A tryptophan on a loop, flanked by hydrophobic and charged side chains, is the most distinctive residue of this site. The target is a pyridoxamine 5'-phosphate oxidase N-terminal domain-containing protein from Ktedonobacterales, and the binder was a helical minibinder of 80 residues. All structures and binding effects were computed rather than measured, and may be mistaken.

Target sequence: MSHIPASHLDILQAPALAYMATLGPKGDPQVSAVWLLWDGTHLLFAFQKKRQKYRNLLRDPRVSIALTDPANPYRALEIRGRVVRMDGDPDFQFIDAASQKYLGRASTPEERGPAEERVVIVVKPERVIAFPPEDK

Starting binder: MSLEERAKEELKEEDDEVKELVRELLDVLRSKSSDAHLRAAAIMSKIHAHDPELAALLVKVQDEADNNEKFRGIFEDVLS

Predicted structure:
Amino acid sequence: MSHIPASHLDILQAPALAYMATLGPKGDPQVSAVWLLWDGTHLLFAFQKKRQKYRNLLRDPRVSIALTDPANPYRALEIRGRVVRMDGDPDFQFIDAASQKYLGRASTPEERGPAEERVVIVVKPERVIAFPPEDK
Amino acid sequence: MSLEERAKEELKEEDDEVKELVRELLDVLRSKSSDAHLRAAAIMSKIHAHDPELAALLVKVQDEADNNEKFRGIFEDVLS
Repeated sequence: MSHIPASHLDILQAPALAYMATLGPKGDPQVSAVWLLWDGTHLLFAFQKKRQKYRNLLRDPRVSIALTDPANPYRALEIRGRVVRMDGDPDFQFIDAASQKYLGRASTPEERGPAEERVVIVVKPERVIAFPPEDK
Repeated sequence: MSLEERAKEELKEEDDEVKELVRELLDVLRSKSSDAHLRAAAIMSKIHAHDPELAALLVKVQDEADNNEKFRGIFEDVLS
């Protein structure tokens, strides 16, 4: 099931911090925090190219994403997906939009880092698990 | 001031409860279990509820660190 259930779509729109699991060189899971934007079709993330998870995703595009409702810790999504595109963020559009979502303000220059080091990761959901399970 | 220095200063001023949540987060990031990302998400959600700026700084500092071992090392002195 690749669609986000209507009962839990609000979690993607809320400032819920996501954790991304990628596969390391030995098939080992590696976990790190990410800010998430949802565009109605894809999950969008950004981080610096020096990070191991960037190299992991270049080798194996499979990803698992976990996020919990910030207002209710018993509501969560686990989204298994695949990277389908990687873009630059040369005008800082992603980081400003994500900062507005999570902090209520635009990003500062020290939060951005070098533009050439930032990559926007576009993920297609392939399997979605909602907690608690959606109604039948 | 660097993101690392800002994060350490923000954490230094936090209650023991928030410091313990950060310790728990750093411990979960050492885990190799298949649910580590779910556990980490739940802990970070609690940190965010207490201090959204700290949560954001932790995300950004982790993004700048080469790996999780170096990320954890940043906060050893503050969390003693």

Each step made several substitutions in the incumbent, the best binder so far, so no outcome could be assigned to one substitution alone.

## Step 1: positions 37, 60 and 67

With glycine in place of His37, isoleucine in place of Lys60 and glutamine in place of Asn67, predicted recognition of the target was essentially intact. Binder His37 had packed around target Tyr19 and hydrogen-bonded to target Ser64, whereas glycine only grazed target Val31. Isoleucine still met target Trp35. The binder shifted and gained backbone hydrogen bonds, perhaps offsetting its losses. The incumbent stayed.

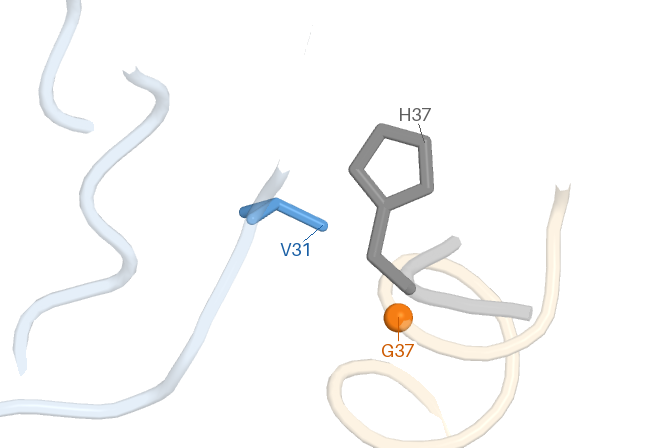
Glycine in place of His37 near target Val31, with the old binder overlaid on the new pose (old side chain gray, new orange, target blue). Throughout, dashed lines are the polar contacts of just the one model drawn; the text goes by what most predictions agree on, which may be fewer bonds.

## Step 2: positions 41, 45 and 53

The variant with tryptophan in place of Ala41, methionine in place of Ser45 and tyrosine in place of Glu53 was predicted to bind about as tightly as the incumbent, which remained. In a shifted pose, tryptophan and methionine covered target Tyr19 while binder Leu25 and Leu29 left it. Tyrosine exchanged a salt bridge to target Arg105 for packing on target Leu103. The trades apparently balanced.

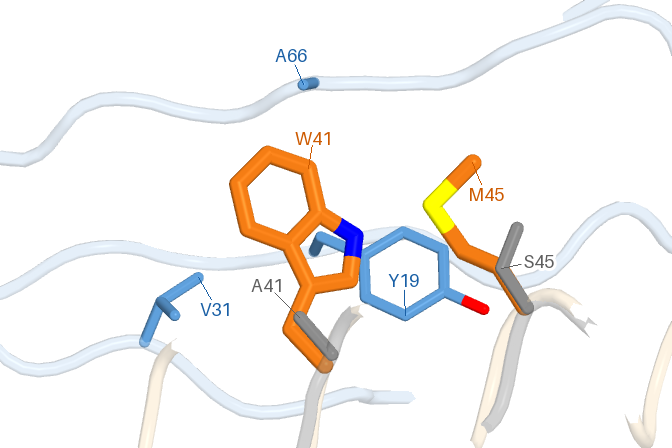
Tryptophan in place of Ala41 and methionine in place of Ser45 near target Tyr19, Val31 and Ala66, with the old binder overlaid.

## Step 3: positions 3, 20 and 45

This step examined phenylalanine in place of Leu3, aspartate in place of Glu20 and asparagine in place of Ser45. Predicted binding was greatly enhanced, and all three were carried forward. In helix 3, serine had hardly reached the target. Asparagine hydrogen-bonded to the backbone of target Leu17 and Thr68 and to the Thr68 side chain, and packed on target Pro70. Its longer amide, both donor and acceptor, probably suited these polar groups. Phenylalanine kept leucine's contacts, and position 20 made no lasting ones.

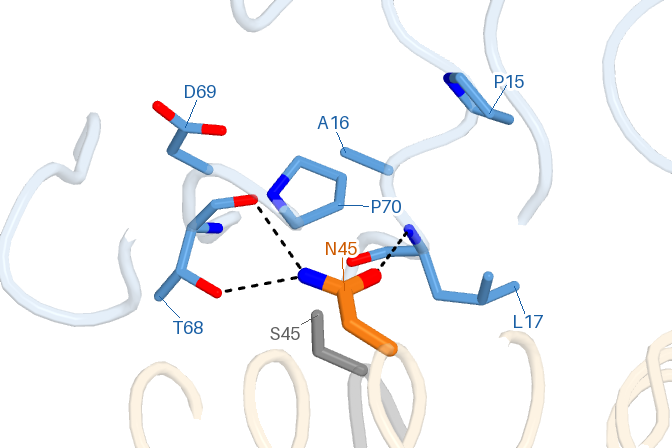
Asparagine in place of Ser45 among target Leu17, Thr68 and Pro70.

## Step 4: positions 29, 60 and 64

Given lysine in place of Leu29, arginine in place of Lys60 and isoleucine in place of Glu64, the variant was expected to fall short of the incumbent and was dropped. Position 29 lost its packing on target Tyr19, and position 64 its salt bridge to target Arg51. The new arginine reached target Trp35 but lay near target Arg118, a possible repulsion. The pose also shifted.

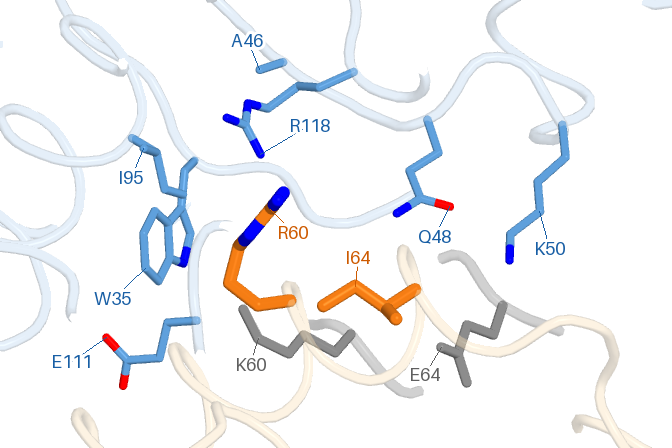
Arginine in place of Lys60 and isoleucine in place of Glu64 near target Trp35, Lys50 and Arg118.

## Step 5: positions 36, 55 and 66

With leucine in place of Ala36, serine in place of Ala55 and glutamate in place of Asp66, predicted recognition was better, and this variant became the incumbent. Its substituted residues did little to explain why: only serine reached the target, brushing Leu17. Elsewhere, binder His48 gained packing on target Tyr102, and binder Asn68 a hydrogen bond to the backbone of target Val31.

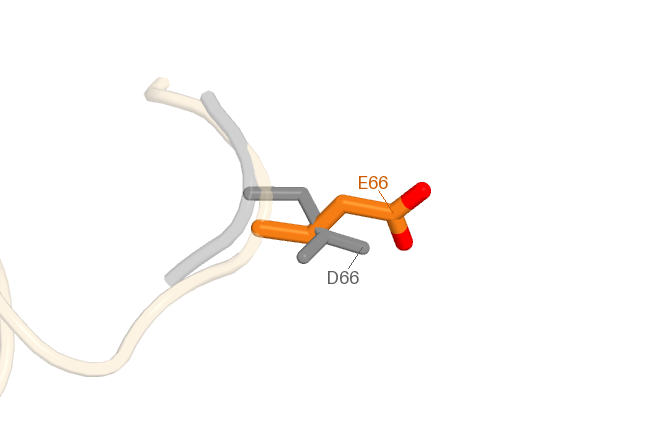
Glutamate in place of Asp66, with no target residue close enough to draw.

## Step 6: positions 44, 53 and 55

The complex with glutamate in place of Met44, lysine in place of Glu53 and glycine in place of Ser55 was modelled as much less tight, and the incumbent stood. Methionine had packed against target Leu17 and Tyr19, a hydrophobic patch that likely disfavored a carboxylate. Charge reversal at position 53 removed the salt bridge to target Arg105, and the binder docked differently.

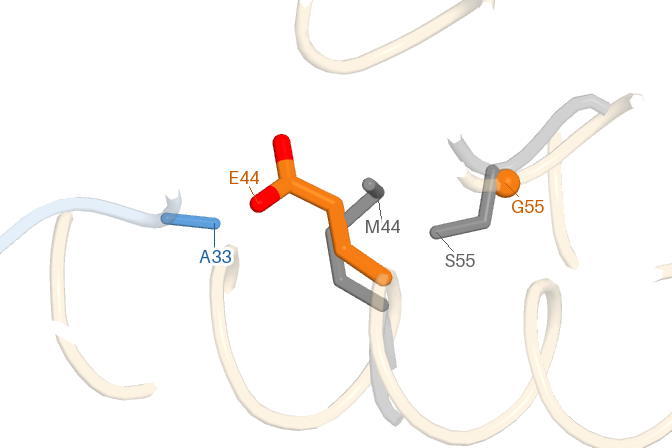
Glutamate in place of Met44 and glycine in place of Ser55 near target Ala33, with the old binder overlaid.

## Step 7: positions 25, 62 and 68

Next came phenylalanine in place of Leu25, methionine in place of Gln62 and tyrosine in place of Asn68. Predicted binding was sharply diminished, and none was kept. The binder's two amides had hydrogen-bonded to the backbone of target Ala33 and Val31. Their replacements lay by target Thr41 in a different pose, suggesting that those bonds had helped to position the binder.

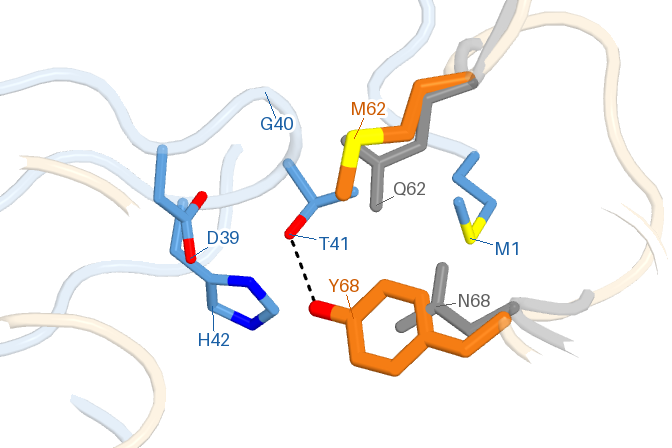
Methionine in place of Gln62 and tyrosine in place of Asn68 near target Met1, Gly40 and Thr41, with the old binder overlaid.

## Step 8: positions 48, 52 and 68

Given valine in place of His48, tryptophan in place of Pro52 and methionine in place of Asn68, the variant was expected to trail the incumbent badly and was discarded. It could not be placed reliably on the target. Histidine had packed between target Leu17 and Tyr102 and hydrogen-bonded to the latter's backbone, a bond that valine's side chain could not supply.

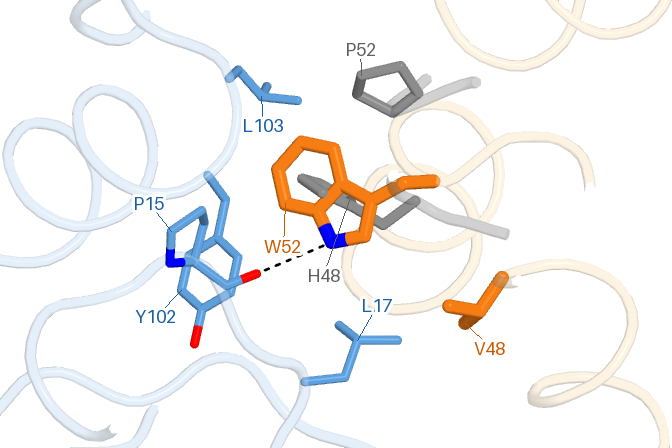
Tryptophan in place of Pro52 and valine in place of His48 near target Leu17, Tyr102 and Leu103.

## Step 9: positions 45, 64 and 68

With alanine in place of Asn45, glycine in place of Glu64 and aspartate in place of Asn68, predicted recognition was far poorer, so the incumbent held. No dependable pose emerged. Alanine lacked the amide that had bridged target Leu17 and Thr68, glycine could not pair with target Arg51, and aspartate could not donate a hydrogen bond to target Val31.

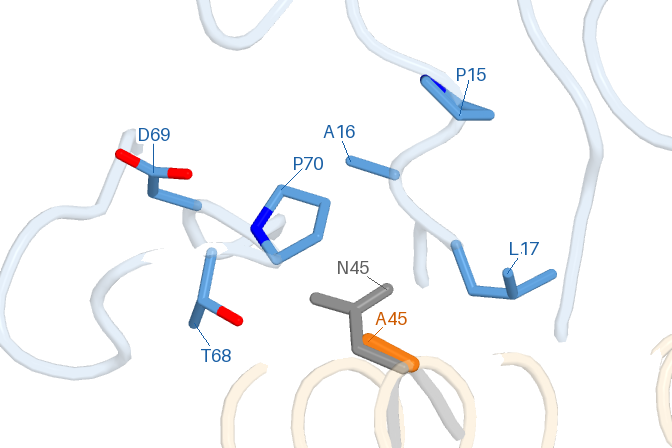
Alanine in place of Asn45, overlaid on the incumbent's pose near target Leu17, Thr68 and Pro70.

## Step 10: positions 48, 60 and 63

The variant with tyrosine in place of His48, glutamine in place of Lys60 and tyrosine in place of Asp63 was predicted to bind far less tightly and was set aside. Its placement was uncertain. Aspartate had formed salt bridges with target Arg51 and Lys53, which a neutral ring could not replace, and tyrosine may have been too large for position 48.

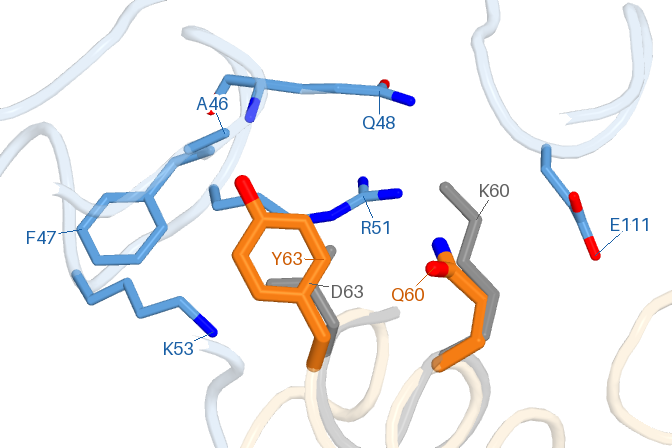
Tyrosine in place of Asp63 and glutamine in place of Lys60, overlaid on the incumbent's pose near target Arg51, Lys53 and Glu111.

## Step 11: positions 41, 53, 56 and 63

Here the binder carried glutamate in place of Ala41, lysine in place of Glu53, phenylalanine in place of Ala56 and threonine in place of Asp63. Computed binding dropped steeply, and the incumbent remained. With no trustworthy pose, the causes could only be inferred. Two salt-bridging acids were gone, a charge faced the hydrophobic surface around target Leu17, and phenylalanine may have crowded target Trp35 and Leu103.

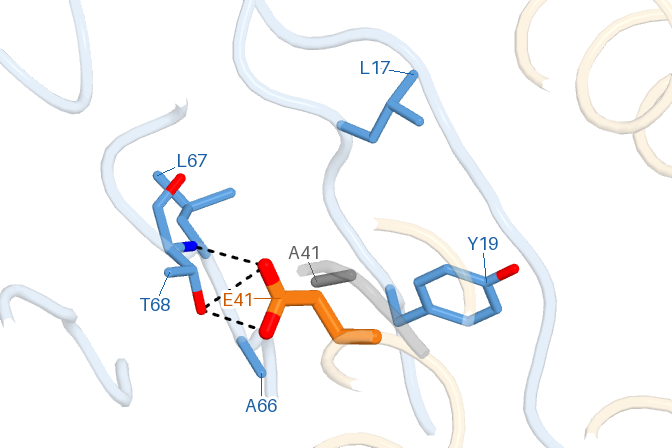
Glutamate in place of Ala41 near target Leu17, Tyr19 and Thr68.

## Step 12: positions 6, 13, 37 and 41

Given lysine in place of Arg6, glycine in place of Glu13, alanine in place of His37 and serine in place of Ala41, the variant was expected to surpass the incumbent, and it took over. Alanine at position 41 had only skimmed the target, whereas serine's small hydroxyl hydrogen-bonded to target Leu17 and Thr68, plausibly reinforcing binder Asn45 one turn away. Lysine formed a salt bridge with target Glu110. Position 37 gave up its packing on target Ala66, and position 13 stayed clear.

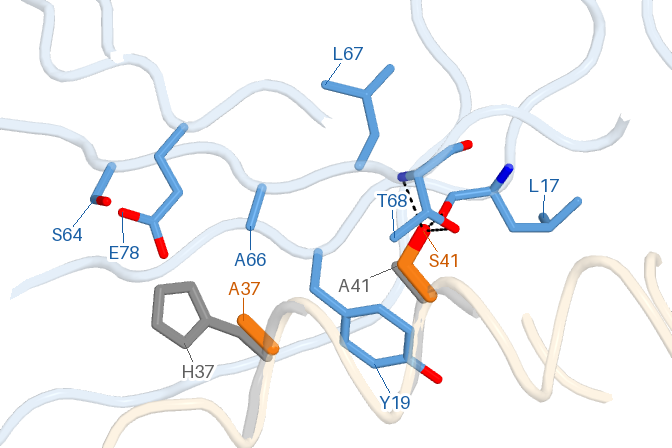
Serine in place of Ala41 and alanine in place of His37 near target Leu17, Ala66 and Thr68.

## Step 13: positions 3, 37 and 62

With glutamine in place of Phe3, serine in place of Ala37 and leucine in place of Gln62, predicted recognition was poorer, and the incumbent stayed. Position 3 no longer packed on target Glu110 and Glu111. Leucine could not keep the hydrogen bond to target Ala33, and binder Asn68 also lost its bond to target Val31, suggesting that the two amides worked together.

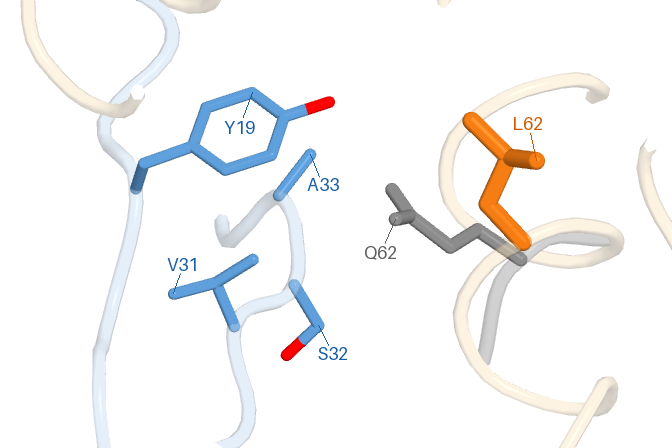
Leucine in place of Gln62 near target Tyr19, Val31, Ser32 and Ala33.

## Step 14: positions 3, 44, 53 and 56

The complex with arginine in place of Phe3, leucine in place of Met44, lysine in place of Glu53 and threonine in place of Ala56 was modelled as far weaker, and the variant was dropped. Leucine and threonine preserved the old packing partners, while arginine traded packing for a backbone hydrogen bond to target Glu110. Likelier costs were the lost salt bridge to target Arg105 and a lost hydrogen bond between binder Ser41 and target Thr68.

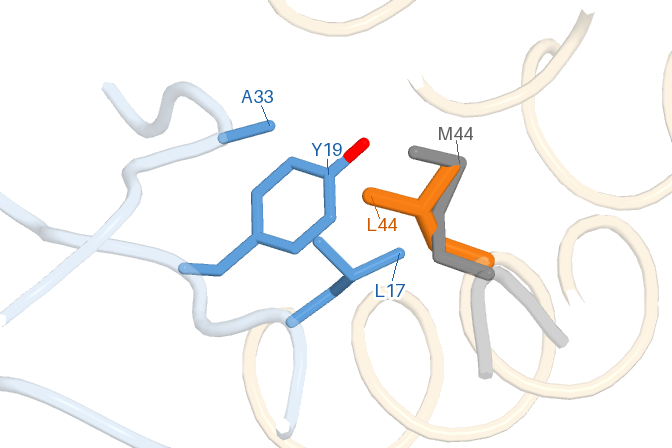
Leucine in place of Met44 near target Leu17, Tyr19 and Ala33.

## Step 15: positions 45, 55 and 60

This step put alanine in place of Asn45, Ser55 and Lys60. Predicted binding was greatly diminished, leaving the incumbent unchanged. Position 45 still touched target Pro70 but lost its hydrogen bonds, and position 60 lost its bond to the backbone of target Glu111. Since an earlier variant had tolerated isoleucine at 60, the missing asparagine was the stronger suspect.

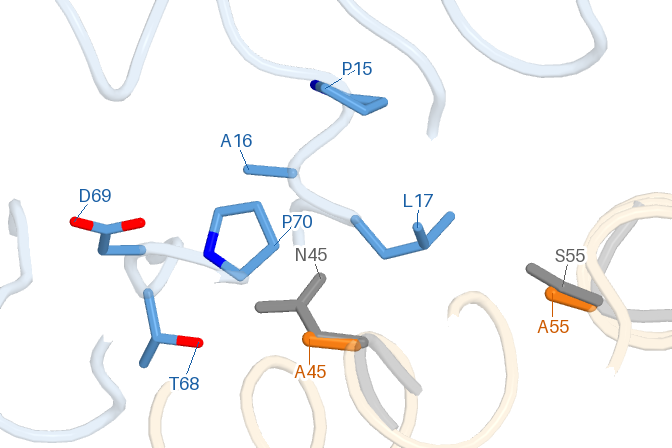
Alanine in place of Asn45 and Ser55 near target Leu17, Thr68 and Pro70.

## Step 16: positions 40, 48 and 53

Given isoleucine in place of Ala40, phenylalanine in place of His48 and tryptophan in place of Glu53, the variant was expected to fall far short of the incumbent and was not kept. No reliable pose was found. Isoleucine may have crowded target Tyr19, and neither aromatic could reproduce the polar contacts with target Tyr102 and Arg105.

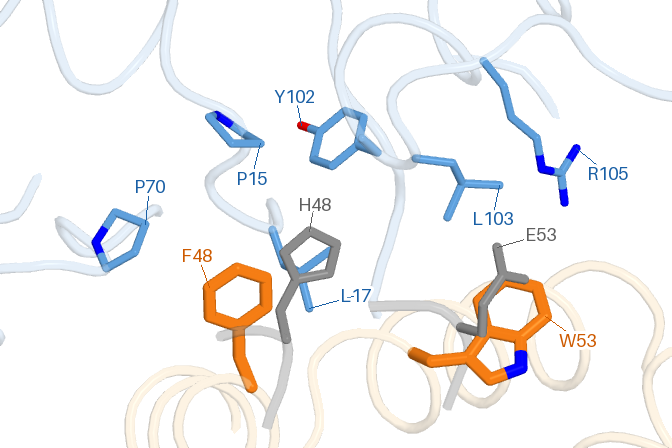
Phenylalanine in place of His48 and tryptophan in place of Glu53 near target Leu17, Tyr102 and Arg105.

## What the target favors

The best design combined the substitutions of steps 3, 5 and 12. It was predicted to bind far better than the start, with a confidently modelled interface.

Final binder: MSFEEKAKEELKGEDDEVKDLVRELLDVLRSKSSDLALRASAIMNKIHAHDPELSALLVKVQDEAENNEKFRGIFEDVLS

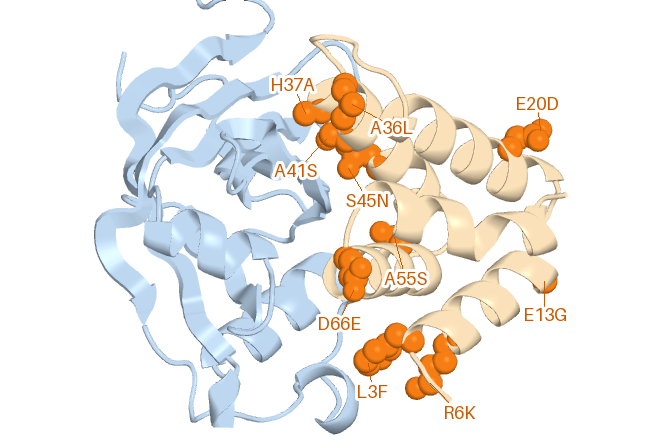
The final complex, with the target pale blue, the binder pale orange and side chains differing from the start as orange spheres.

In helix 3 of the binder, the predictions favored compact hydrogen-bonding side chains: Ser41 and Asn45 against target Leu17 and Thr68, and His48 against target Tyr102. Binder Gln62 and Asn68 added amides for the backbone of target Ala33 and Val31. Hydrophobic packing came from binder Leu38 on target Ala66 and Leu67, Met44 on target Leu17 and Tyr19, Ala56 on target Trp35 and Leu103, and Phe3 on target Glu110 and Glu111. Complementary charges paired binder Asp63 with target Arg51 and Lys53, binder Glu53 with target Arg105, and binder Lys6 with target Glu110.

The predictions disfavored variants that removed the amides at binder positions 45, 62 or 68, replaced His48 or Asp63, put acids at 41 or 44, or put lysine at 53. Because these substitutions always came in groups, each warning remained an inference.